Biochemist: What surface does the binder cover? The target is a winged helix-turn-helix domain-containing protein from Halomicrobium, possibly just one domain of it.

Target: MKQENAPKQSTEDLLEILADPRRRFVLSHLSRNGPATLYELSSRLAEVEDVDSAADCPDSLTTQLYHVHLPKLEEAGLITYDPVNHDVEPVDIDDERISGLLRLASEADDVSE

Starting binder, a 74-residue minibinder: MRSERERREAREEIEALIELMRRALRSGNLDTLRFYPRMAKALERITGHPEFAPEVRELRRYYREAERALRRRR

Backbone model:
């Protein structure tokens, strides 16, 4: 049986959260533009992925963000989500380990090209 | 000079990436095979001090293997 710990994310958990390109897109968008709605995020994501010939429709992206990606990001303490207004806001991270991992992920996206 | 905290954090990051790349190689998940090698290369650049040489060598072995696996899946 897994022992319950405080709700701090391990380095492995954070790296798994960051491994998904849609979750990295959300974090990058909020960092550059500030708060955004669920629908704004899904619309912008659909535009970016349409270049890949990905077949996901906008409603599917909205559903995935709402049910999968935003909850994972919020549980990790990286965003907050207002379910009434559908506003998504970045969290000001005061944990140096988390801030360092986010910076590393951003550098990794920049380096490969 | 790096502090003891910074050294401990760097080792934790290296160890986590090695484990995650091992899992990515077993599972073949394309998103993780594309991303974790990039993280590893960025981390290697930051931790280029000799005190991490064994950990960096192990990290390199895994991300090179991941890159080869990705090429096979084109």
């Amino acid at each position: 049986m897994k022992q319950e710990n405080a709700p701090k994310q391990s380095t492995e958990d954070l790296l798994e959260i960051l491994a998904d390109p849609r979750r990295r897109f959300v974090l990058s968008h909020l960092s550059r533009n500030g708060p955004a709605t669920l629908y704004e995020l899904s619309s912008r994501l659909a535009e970016v992925e349409d270049v890949d010939s990905a077949a996901d429709c906008p409603d599917s992206l909205t559903t995935q963000l709402y049910h999968v990606h935003l909850p994972k990001l919020e549980e990790a303490g990286l965003i907050t989500y207002d379910p009434v207004n559908h506003d998504v806001e970045p969290v000001d991270i005061d944990d140096e380990r988390i801030s360092g991992l986010l910076r590393l992920a951003s550098e990794a996206d920049d380096v490969s090209e | 000079m790096r502090s003891e905290r910074e050294r401990r954090e760097a080792r934790e990051e290296i160890e986590a990436l090695i484990e995650l790349m091992r899992r990515a190689l077993r599972s073949g998940n394309l998103d993780t095979l594309r991303f974790y090698p990039r993280m590893a290369k960025a981390l290697e650049r930051i931790t280029g001090h000799p005190e991490f040489a064994p950990e960096v060598r192990e990290l390199r072995r895994y991300y090179r293997e991941a890159e080869r696996a990705l090429r096979r899946r084109r």

Structural biologist: Its first two helices cover a mostly helical patch formed by both ends of the target chain. Target L15, A19, L101, L104 and A108 offer nonpolar surface, with acidic E12 and E16 alongside. All structures and binding effects here are computed, not measured. Residues are the binder's unless I assign them to the target.

Biochemist: Would A16→L + F35→D make the binder better?

Structural biologist: Probably not; it looks far worse, with no reliable pose. A16 touches target E12, while F35 nestles against target L18, A19, R24 and A105. Burying a carboxylate there is probably costly, though the bulkier leucine may contribute.

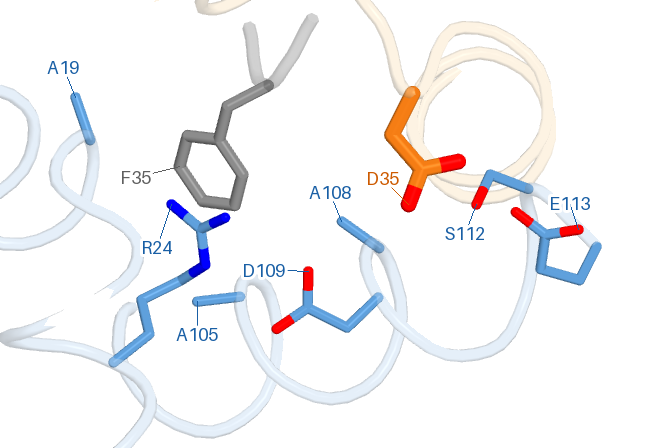
F35→D laid onto the earlier pose near target A19, R24 and A105, with the old side chain gray, the new orange and target residues blue. Each close-up shows one of several predicted models, with close polar atoms joined by dashes; the text counts only contacts that most of the models share.

Biochemist: Is R23→Y + L43→F a gain or a loss for binding?

Structural biologist: Seemingly a large loss, leaving the placement uncertain. Tyrosine cannot reproduce R23's salt bridges to target E12 and E16, and phenylalanine may crowd the spot where L43 meets target L104.

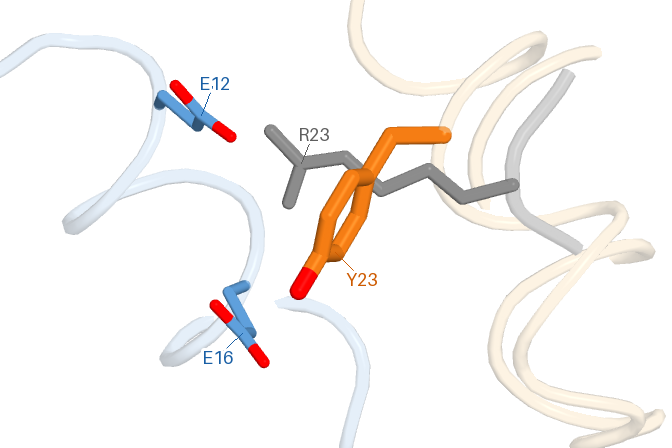
R23→Y beside target E12 and E16.

Biochemist: Does A16→S + R23→K + K41→I + E65→R make it stickier?

Structural biologist: No, it is predicted to be less sticky. S16 touches target T11 as well as E12, K23 keeps the salt bridges, and positions 41 and 65 stay clear of the target. These contacts don't explain the decline.

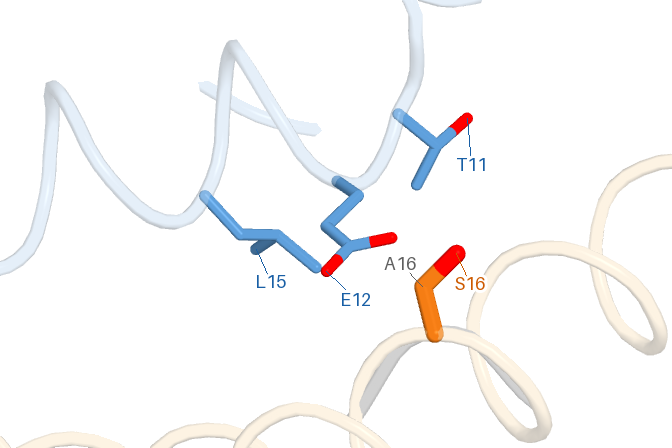
A16→S near target T11, E12 and L15.

Biochemist: Predict the consequence of R23→N + R38→I for target engagement.

Structural biologist: Probably much weaker engagement, without a dependable pose. Asparagine lacks arginine's charge and reach toward the target's glutamates. Replacing R38, which rests against target A108, removes another positive charge from an acidic neighbourhood.

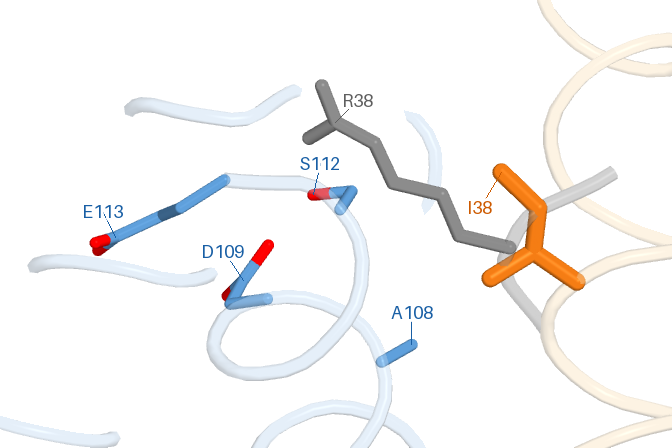
R38→I near target A108, D109 and S112.

Biochemist: Would A16→G + A42→V + L43→V + I46→K improve it?

Structural biologist: Probably not; it looks far worse and finds no convincing placement. In the current lead, A16 touches target E12, A42 and L43 meet target A108 and L104, and I46 grazes target L104 and E107. Glycine and valine suit helices poorly, which may matter.

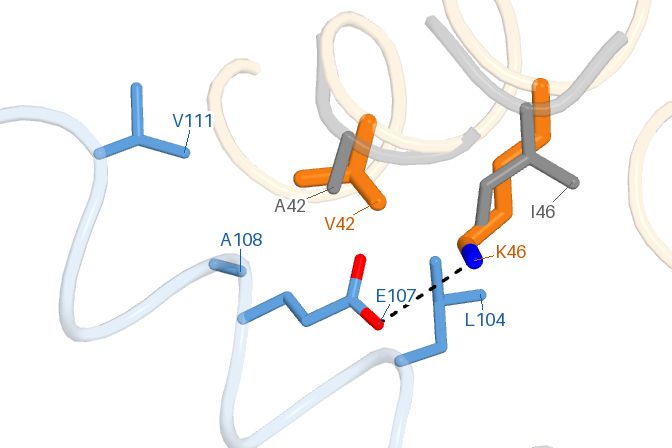
A42→V + I46→K near target L104, E107 and A108.

Biochemist: Is L17→S + D31→G + F35→Y + A42→L a gain or a loss?

Structural biologist: Seemingly a heavy loss, with no trustworthy pose. Serine gives up L17's nonpolar contact with target L15, glycine removes the side chain beside target P21, and tyrosine brings a hydroxyl into F35's largely nonpolar site. Leucine may also crowd target A108. I can't separate these effects.

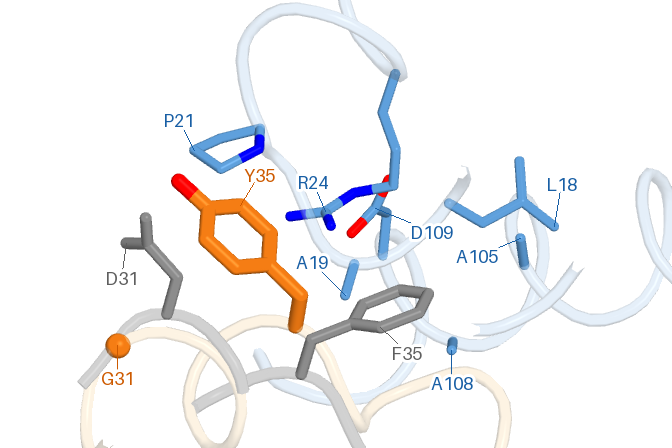
F35→Y + D31→G laid onto the earlier pose near target A19, P21 and R24.

Biochemist: Does R23→Q + R38→Q make it stickier?

Structural biologist: No, far less sticky in the prediction, and the pose is unresolved. Glutamine can hydrogen-bond but cannot form salt bridges with target E12 and E16, and position 38, by target A108, also turns neutral. Polarity alone seems insufficient for this pair.

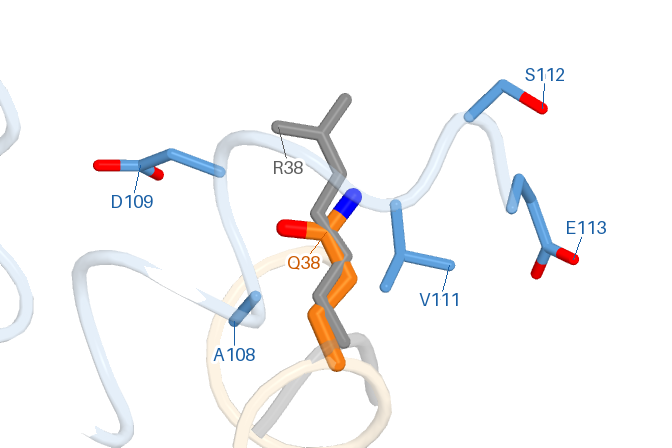
R38→Q near target A108, D109 and S112.

Biochemist: Predict what L20→K + Y36→F does to engagement.

Structural biologist: Probably much weaker engagement, with no settled pose. L20 lies against target E12, L15 and E16, and Y36 against target A19. Despite the nearby acids, lysine may replace leucine's packing poorly; the missing tyrosine hydroxyl could also matter.

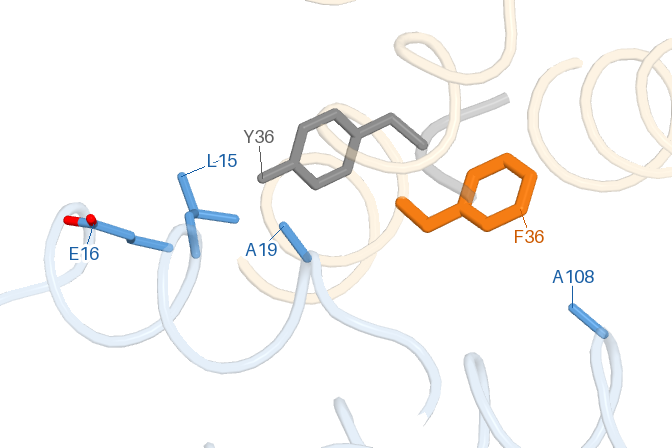
Y36→F near target L15, E16 and A19.

Biochemist: Would E15→T + I46→K make the binder better?

Structural biologist: Probably, yes, and this becomes the current lead. Position 15 makes no lasting contact either way, K46 only brushes target L104, and D31 leaves target P21. The contacts offer no explanation, although both edits make the binder less negative, which may suit this acidic target.

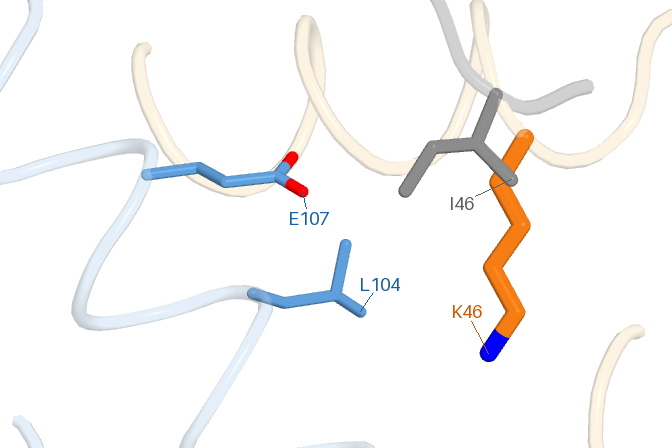
I46→K near target L104 and E107.

Biochemist: Is R23→L + Y36→H a gain or a loss?

Structural biologist: Seemingly a large loss, with no credible placement. Leucine cannot pair with the target's glutamates. In the current lead, Y36 packs against target L15 and A19 and hydrogen-bonds to that leucine's backbone, which the shorter histidine may not reach.

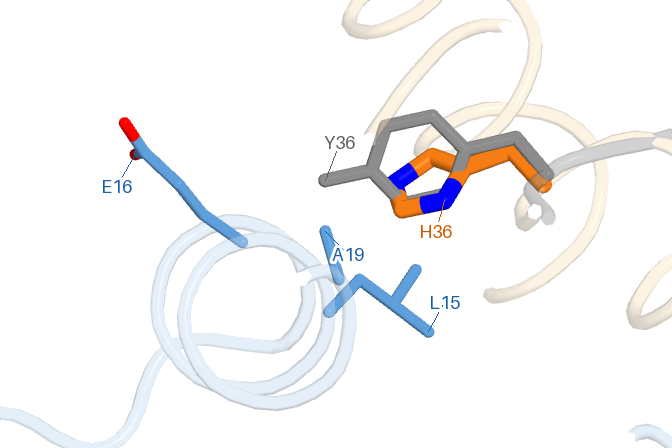
Y36→H near target L15, E16 and A19.

Biochemist: Does E9→W + L17→I make it stickier?

Structural biologist: Yes, it is predicted to be stickier, and both edits join the current lead. E9 only grazes target R97, whereas tryptophan lies against target E96 and R97, plausibly covering their aliphatic stems. I17 keeps the contact with target L15, and D31 returns to target P21, near the like-charged target D20.

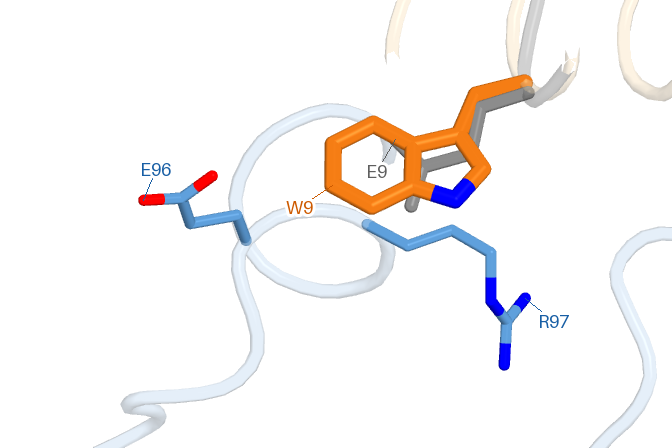
E9→W beside target E96 and R97.

Biochemist: Predict the effect of E12→D + E13→A + R23→Q + F35→L on engagement.

Structural biologist: Probably much weaker engagement. Q23 loses the salt bridges. L35 keeps target A19 but trades target L18, R24 and A105 for A108 and D109. A13 now only skims target L101, and D12 hardly reaches target T11. D31 and M39 also lose contacts, so the damage looks widespread.

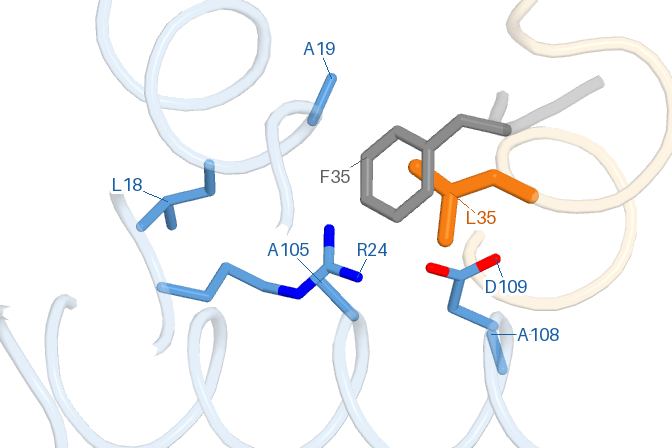
F35→L amid target L18, A19, R24, A105, A108 and D109.

Biochemist: Would E12→D + A16→S + I17→L + E65→R improve it?

Structural biologist: Probably, yes; it becomes the current lead. D12 hydrogen-bonds to target T11, which the longer glutamate only brushed, and that may help. S16 keeps alanine's contacts with target T11 and E12, the restored L17 still meets target L15, and R65 stays off the interface. Since A16→S + E65→R also appeared in an earlier loss, suspicion there shifts toward R23→K or K41→I.

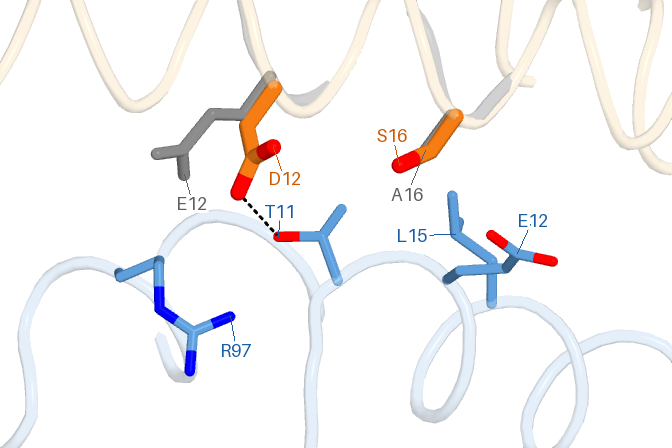
A16→S + E12→D near target T11, E12 and L15.

Biochemist: Is W9→I + R38→K a gain or a loss?

Structural biologist: Seemingly neither; a wash, so the current lead stays. Isoleucine still covers target E96 and R97. K38 touches target A108, giving up arginine's salt bridge to target D109 and contact with target S112, but escaping the like-charged target R24. M39 gains target L15. Opposing effects may cancel.

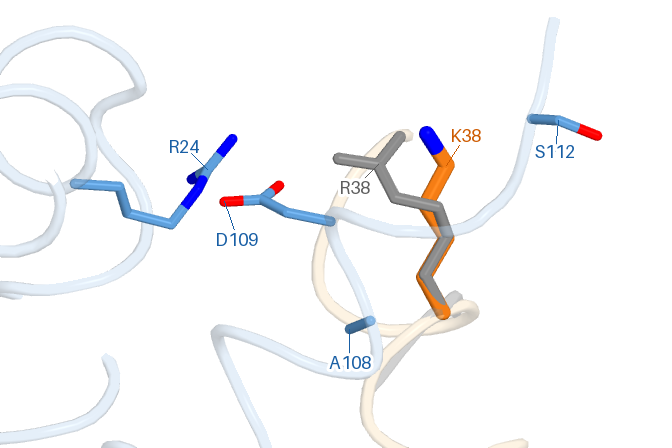
R38→K near target R24, A108, D109 and S112.

Biochemist: Does L17→F + Y36→R + M39→Q + A42→Q make it stickier?

Structural biologist: No, it is modelled as far less sticky, with no reliable pose. L17 and Y36 cover target L15, M39 spans target L104, A105 and A108, and A42 touches target L104. Putting polar groups onto this greasy surface probably hurts, and phenylalanine may fit badly.

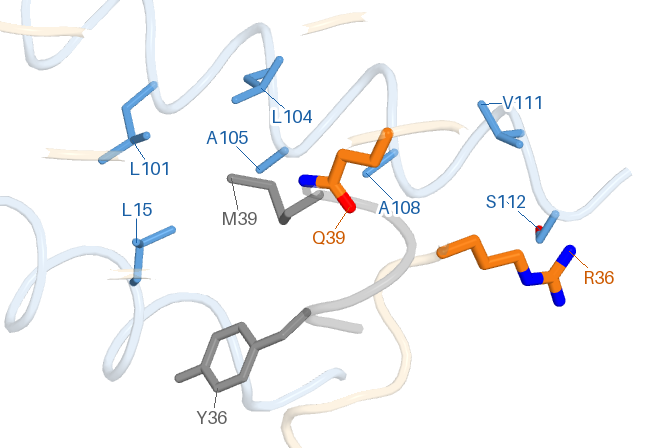
M39→Q + Y36→R laid onto the earlier pose near target L15, L104 and A108.

Biochemist: Predict the consequence of R23→K + R34→L.

Structural biologist: Probably much weaker engagement. K23 loses both salt bridges and merely grazes target E12, while position 34 has no lasting contact before or after. D12 and D31 let go of target T11 and P21, though E13 gains target T11. Lysine kept the bridges earlier, so it seems a less dependable partner than arginine.

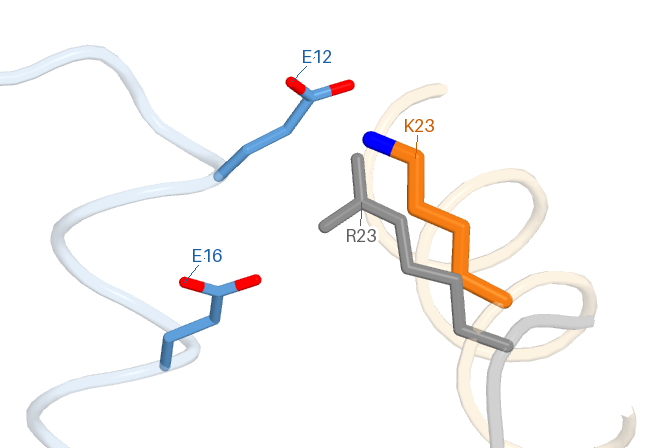
R23→K beside target E12 and E16.

Biochemist: Which design comes out best overall?

Structural biologist: The one carrying E9→W + E12→D + E15→T + A16→S + I46→K + E65→R. It is predicted to bind far better than the start, with a confidently modelled interface.

Final binder: MRSERERRWARDEITSLIELMRRALRSGNLDTLRFYPRMAKALERKTGHPEFAPEVRELRRYYRRAERALRRRR

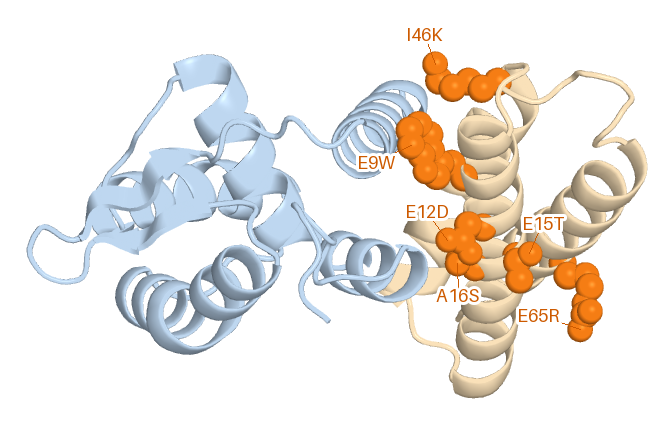
The final complex, with the target pale blue, the binder pale orange and side chains that differ from the start as orange spheres.

Biochemist: What does this target want from a binder?

Structural biologist: The predictions favor a nonpolar centre: L17, L20 and Y36 around target L15, F35 against target L18, A19 and A105, and M39, A42 and L43 along target L104. They favor arginine at 23, bridging target E12 and E16; every variant replacing it fares worse, though always alongside other edits.

At the rim, they favor tryptophan or isoleucine at 9 over target E96 and R97, aspartate at 12 for target T11, and a positive side chain at 38. In the final model, R5 and K46 also form salt bridges with target E96 and E107. They argue against new polar or charged groups in the centre, replacing F35 or Y36, and neutralizing position 23, with the caution that no trial isolates a single edit.